Mutating a minibinder against nucleoid-associated protein F4038_02990

The surface this binder covers is built from helices, loops and a little strand, and is rich in aspartate and glutamate, with glycines and nonpolar residues among them. It belongs to nucleoid-associated protein F4038_02990, from the Terrabacteria group.

Target sequence: MFRPARSNKTRGQGVAGAGGFSPDMLRRAQELQTQLAEAQDELKEATVEASVGGGVVSVRLGGDHKLREVTIDPDVVDPDDTEMLQDLILAAVNEAQDRLEEMQQERMSGLTDGLSLPGLQ

Starting binder sequence: SEVERAAGEVGRRVIRLRRAAKAAQAGGRPLTPREKRRLLREVRRIERAIRRLRRVANPRAEQRLDSAARILDRQEAAIRAS

Structure prediction before any mutation:
Amino acid sequence: MFRPARSNKTRGQGVAGAGGFSPDMLRRAQELQTQLAEAQDELKEATVEASVGGGVVSVRLGGDHKLREVTIDPDVVDPDDTEMLQDLILAAVNEAQDRLEEMQQERMSGLTDGLSLPGLQ
Amino acid sequence: SEVERAAGEVGRRVIRLRRAAKAAQAGGRPLTPREKRRLLREVRRIERAIRRLRRVANPRAEQRLDSAARILDRQEAAIRAS
Repeated sequence: MFRPARSNKTRGQGVAGAGGFSPDMLRRAQELQTQLAEAQDELKEATVEASVGGGVVSVRLGGDHKLREVTIDPDVVDPDDTEMLQDLILAAVNEAQDRLEEMQQERMSGLTDGLSLPGLQ
Repeated sequence: SEVERAAGEVGRRVIRLRRAAKAAQAGGRPLTPREKRRLLREVRRIERAIRRLRRVANPRAEQRLDSAARILDRQEAAIRAS
């Protein structure tokens, strides 16, 4: 069964290259653009967590790279030993950043694999 | 992973060591020689655990071990100075 009749109306679509754009190809391209925009929005709302020192410091980091929550066990808050708290905070934030990068790369790689980019370039 | 979990356990152990050292110095009292020896033995055991885990660490475990080692070094210095 052929469906070529609508492809002869390329005037409504503007410029087409050799071989012409079909309405199905344009619709699929628009659907992919929508999926990418939705995935980017979801990434900004997603969060990751990291805990260090057996849970004495925990952070939750958002996809917008803003910390959403910091939890500190009072037992590690010591005015005479601020370097320990500094190290725990640095470790927790750095681990959360690593986890965020891993999550974002995995989600974006799944989307770009679906686009079959090697055949276009 | 198993090595990341073990590195986290080392971090907990370092925090427990700090709590024990603070409890022994309640009210700002200096450590007795017996208490100092006991705490320094635990430092040595934790150092050995760190060395063993570094041989098989992945990057996340290595971050946890580096953090634990920095805290441990400062705790050792404080114990010796007391």

The 82-residue binder meets the target with helices 1 and 3. Nothing here is measured: all structures and effects on binding are model predictions. Each step mutates the reference, the best design so far.

Problem: On binder helix 3, R74 lies against target E83 and forms salt bridges with E83 and D87. What does R74→E do?

Solution: The variant scores below the reference, and the model cannot place it reliably. A negative side chain is probably repelled by these acids.

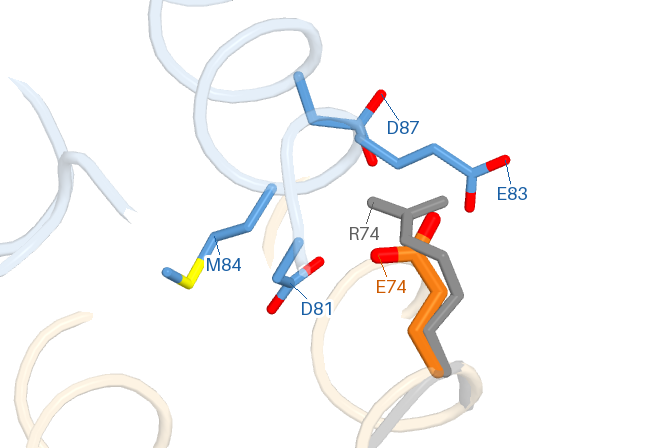
R74→E overlaid on the earlier pose near D81, E83, M84 and D87, with the old side chain gray, the new one orange and target residues blue. The close-ups each come from a single predicted structure, whose polar contacts are dashed; the text follows the consensus of the predictions, so the two can differ.

Problem: On binder helix 1, R12 rests on target G54, while R18 pairs with target D78 and D81, hydrogen-bonds to the D75 backbone and touches M84. How does R12→A + R18→Y fare?

Solution: It is expected to be a far stronger binder and becomes the reference. A12 only grazes target G53 and G54. Y18 keeps the backbone bond and the M84 contact and hydrogen-bonds to D78, while binder I15 gains packing on target V56 and V76. This step alone cannot divide the credit.

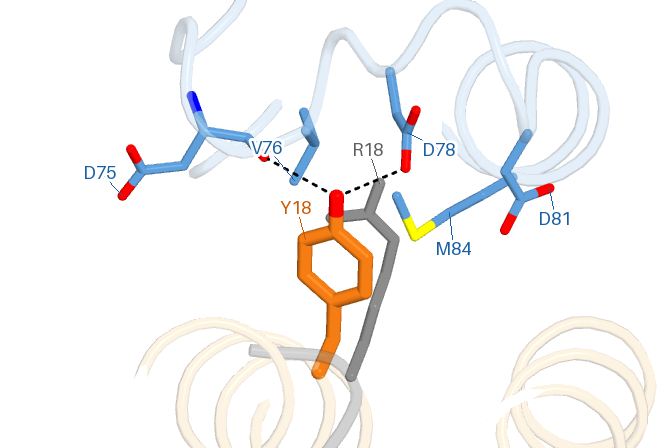
R18→Y beside target D75, V76, D78, D81 and M84.

Problem: Binder Y18 now contacts target D75, D78 and M84. What if Y18→R restores the arginine?

Solution: The reversal is inferior by the score. Arginine still meets the D75 backbone and M84 and forms a salt bridge with D78, so the ring's shape may matter more here than charge.

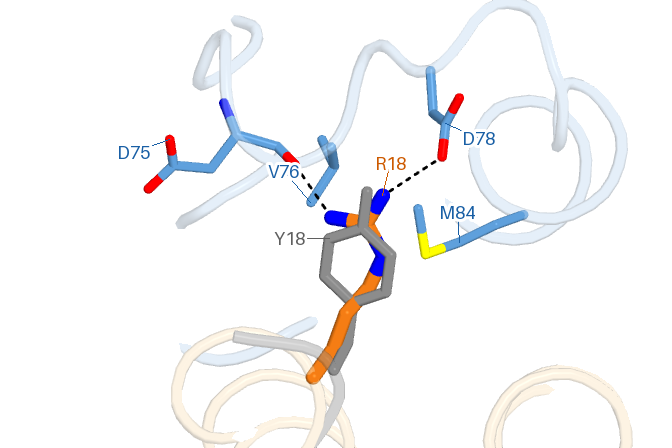
Y18→R beside target D75, V76, D78 and M84.

Problem: On helix 1, binder R19 forms salt bridges with target D73 and D75, as binder K22 does with D78. What follows from R19→A + K22→N?

Solution: A far weaker binder is expected, and no dependable pose emerges. Lost attraction to the acidic patch is the likely cause, though neither mutation is isolated.

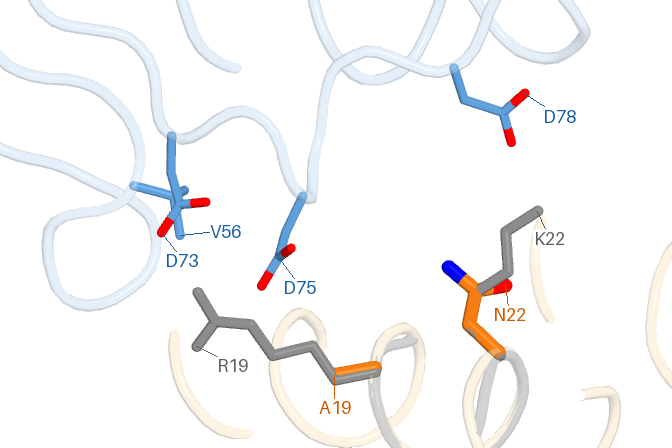
R19→A + K22→N overlaid on the earlier pose near target V56, D73, D75 and D78.

Problem: Binder Y18 hydrogen-bonds to target D75 and D78 and leans on M84. Where does Y18→V rank?

Solution: It scores below the reference. Valine retains the M84 contact but has no polar side-chain group for the hydrogen bonds, which plausibly accounts for the drop in this background.

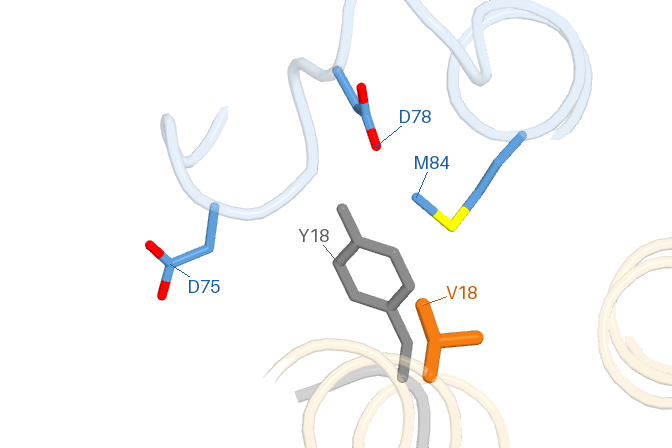
Y18→V near target D75, D78 and M84.

Problem: Binder A21, on helix 1, makes no lasting contact with the target. What comes of A21→R?

Solution: The variant is superior by the score and is carried forward. R21 merely brushes target D78, while binder Y18 gains packing on D75 and V76 and loses its hydrogen bond to D78. Extra positive charge near the acidic loop may help, as may the altered seating of the ring.

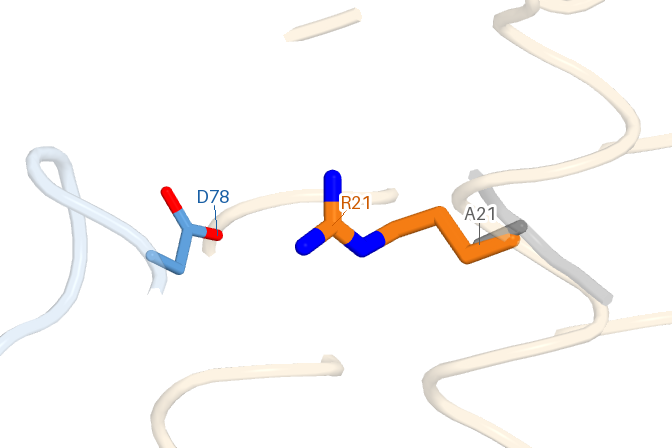
A21→R near target D78.

Problem: Binder I15, on helix 1, nestles against target G53, V56, V76 and L88. Binder R60, on helix 3, forms salt bridges with target D98 and E102. What does I15→V + R60→V bring?

Solution: This pair is expected to be a weaker binder. V15 reaches only G53 and V56, and V60 has no persistent partner. Either loss could be responsible.

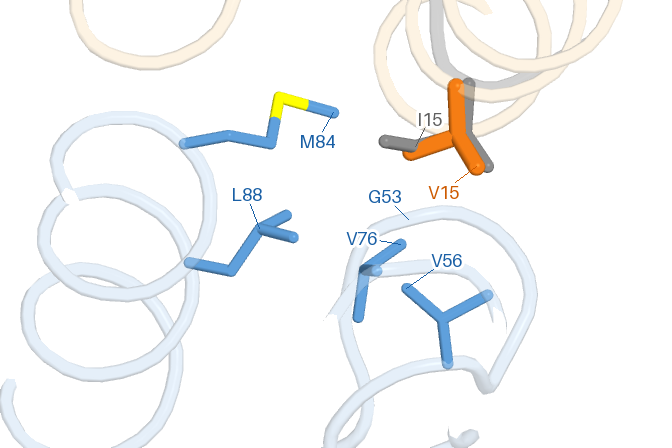
I15→V among target G53, V56, V76, M84 and L88.

Problem: Binder S67, on helix 3, lightly touches target D87 and A91. How does S67→R compare?

Solution: By the score, it is inferior. R67 packs against A91 without forming a salt bridge, and binder I15 loses target V76. The long side chain may disturb the fit.

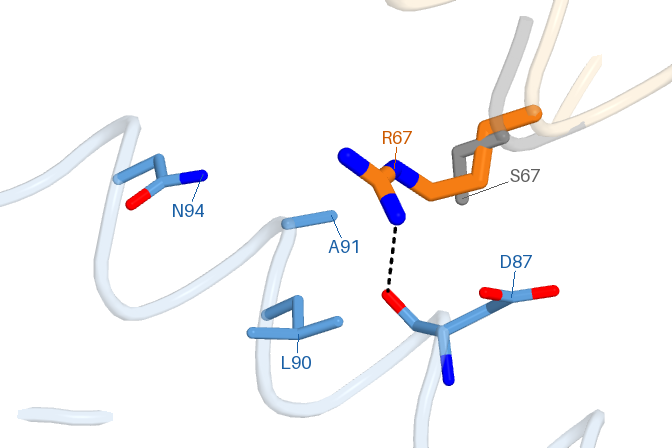
S67→R near target D87, L90, A91 and N94.

Problem: Binder A12 just skims the target loop at G53 and G54. What happens with A12→V?

Solution: The variant scores about level with the reference, so alanine stays. Valine rests against G54, but that contact apparently adds little.

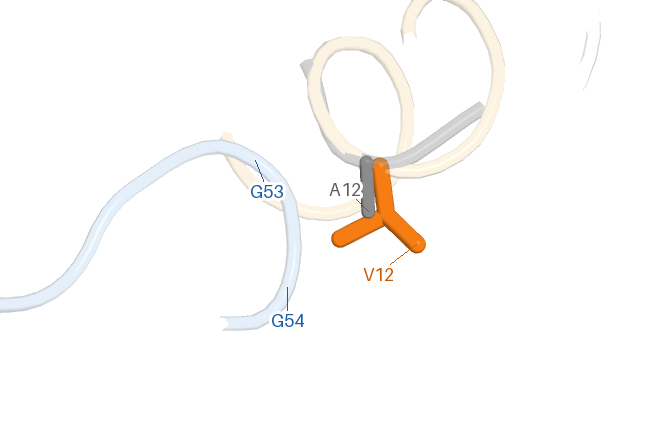
A12→V beside target G53 and G54.

Problem: On helix 3, binder I71 sits against target M84, D87 and L88. What is the effect of I71→H?

Solution: The design scores far below the reference. Histidine keeps M84 and D87, even hydrogen-bonding to the latter, but loses L88. A polar ring seems a poor substitute for nonpolar packing here.

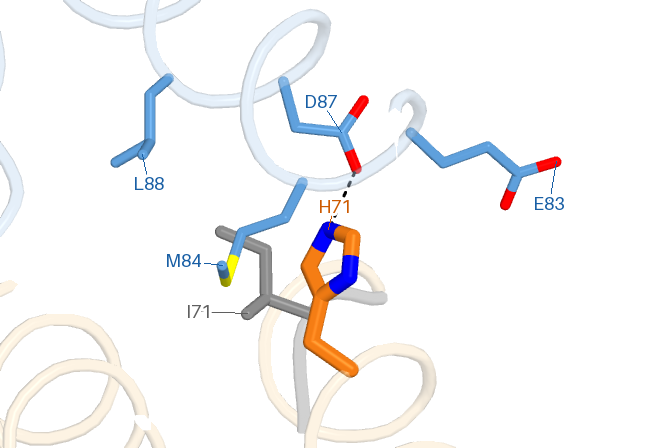
I71→H among target E83, M84, D87 and L88.

Problem: Binder Q75, on helix 3, hydrogen-bonds to D81 in a target loop. What does Q75→A change?

Solution: A weaker binder is expected. Alanine makes no steady contact, and binder Y18 also loses its hold on target D75. The glutamine's bond may help position the wider interface.

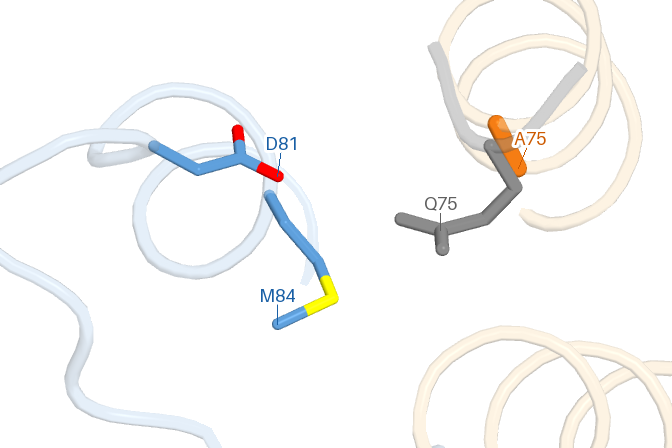
Q75→A near target D81 and M84.

Problem: Binder A12 has only faint contact with target G53 and G54. How does A12→D turn out?

Solution: It is inferior by the score. Aspartate hydrogen-bonds to the backbone of these glycines, but binder I15 loses target V76. Bringing negative charge to an acidic target may cost more than the bonds return.

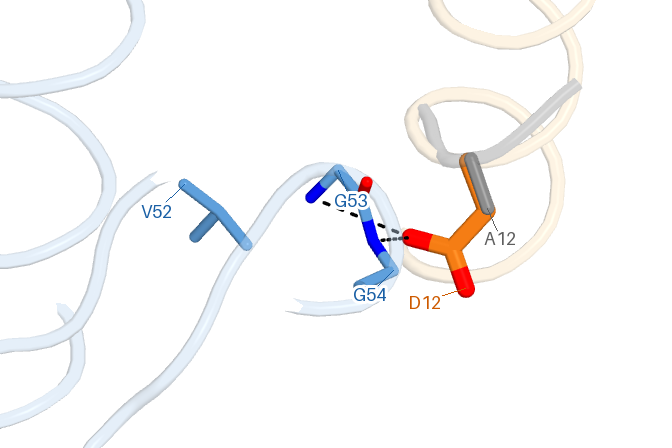
A12→D beside target V52, G53 and G54.

Problem: Binder I15 contacts target G53, V56, V76 and L88. What should we expect from its isomer, in I15→L?

Solution: The variant is expected to be a much weaker binder. Leucine keeps G53 and V56 but, like valine earlier, misses V76 and L88. The site appears to need both the length and the branching of isoleucine.

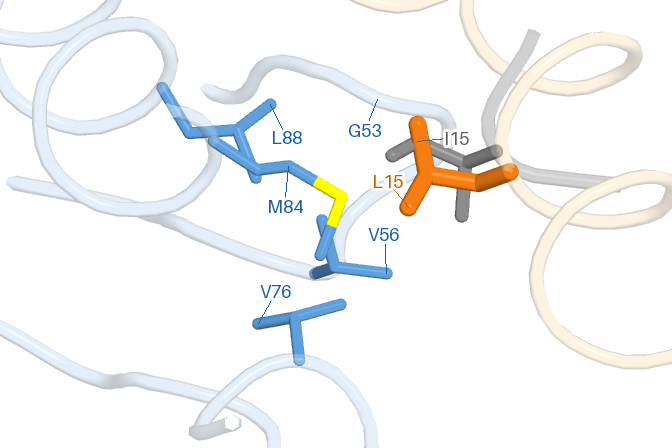
I15→L among target G53, V56, V76, M84 and L88.

Problem: Binder R70, on helix 3, forms a salt bridge with target D87. Where does R70→A land?

Solution: It scores below the reference. Alanine hardly reaches D87, and binder R60 also loses target D98. The missing charge pairing is the simplest explanation.

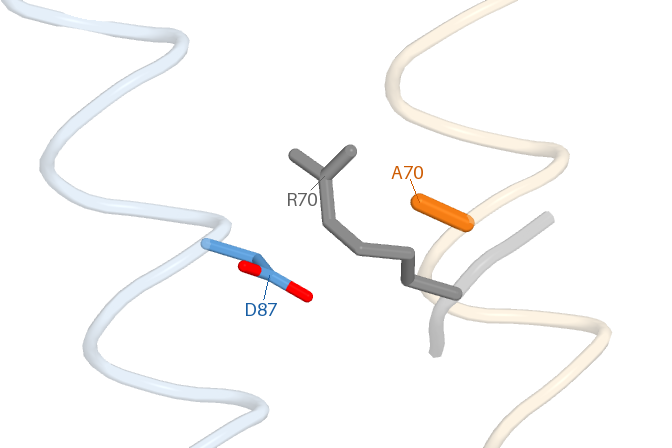
R70→A near target D87.

Problem: Binder S67 is only just in contact with target D87 and A91. What does S67→T do?

Solution: It scores above the reference and replaces it. Threonine packs against both D87 and A91, although binder R60 lets go of target D98. The added methyl group probably fills a small gap that arginine fits poorly.

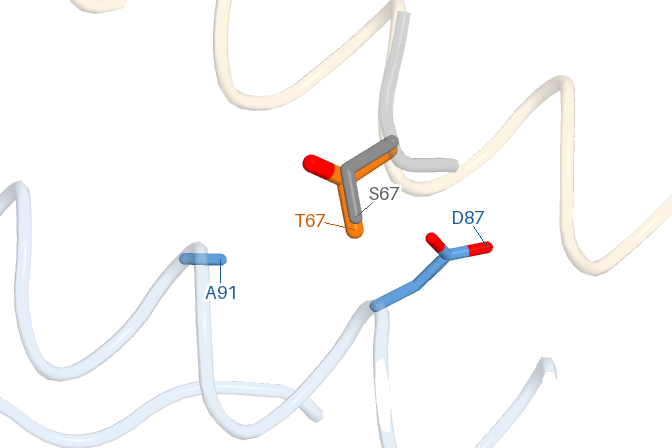
S67→T beside target D87 and A91.

Problem: Binder Y18 bonds to the target's D75 backbone and lies against D75, V76, D78 and M84. Binder R60 pairs with target E102, close to the like-charged R99. What results from Y18→V + R60→K?

Solution: The score is essentially unchanged, and the reference stands. V18 touches only M84, while K60 keeps the E102 bridge without the close approach to R99. Binder R21 also takes over from K22 in pairing with target D78. These shifts may offset the loss of tyrosine, but the mutations are not separated in this background.

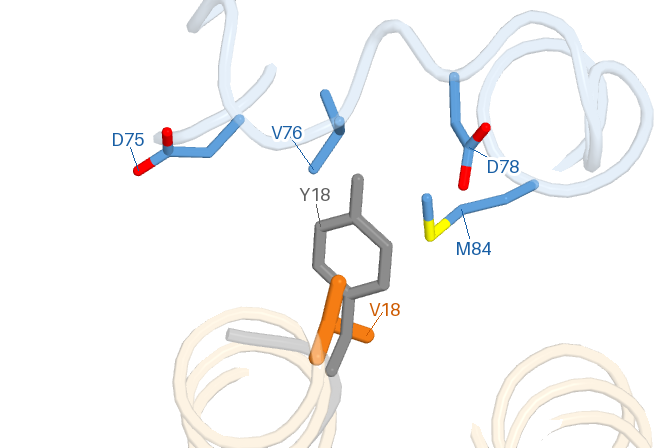
Y18→V near target D75, V76, D78 and M84.

The best design overall carries R12→A + R18→Y + A21→R + S67→T. It scores far above the start, and its interface is predicted with confidence.

Final binder sequence: SEVERAAGEVGARVIRLYRARKAAQAGGRPLTPREKRRLLREVRRIERAIRRLRRVANPRAEQRLDTAARILDRQEAAIRAS

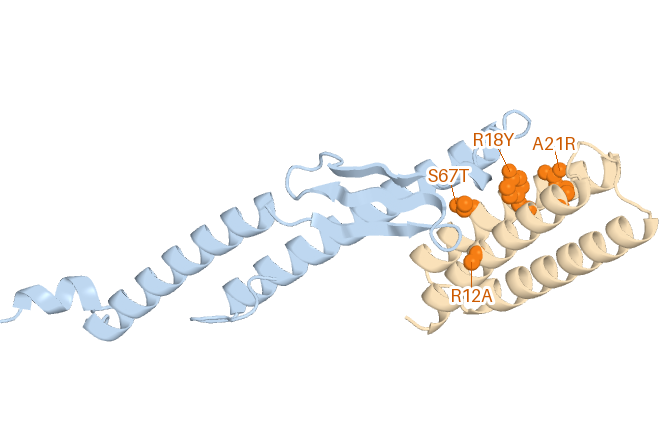
The final complex, with the target pale blue, the binder pale orange and side chains that differ from the start as orange spheres.

What, then, does this target want? The predictions favor closely fitted nonpolar side chains surrounded by positive charge. Isoleucine suits binder position 15, against target V56, V76 and L88, and position 71, against M84 and L88. Tyrosine is favored at binder position 18, although valine is tolerated in a design that also has R21 and K60. Threonine suits position 67, glutamine supplies a hydrogen bond at 75, and a small neutral residue serves at 12.

Around these, the predictions favor keeping binder R70, R74 and the R19 and K22 pair opposite the target's acids, with arginine at 21 as well. They disfavor acidic residues at binder positions 12 and 74, arginine at 67, histidine at 71 and even the modest change to leucine at 15. On this surface, a new hydrogen bond or salt bridge need not improve the prediction, especially when packing is lost in exchange.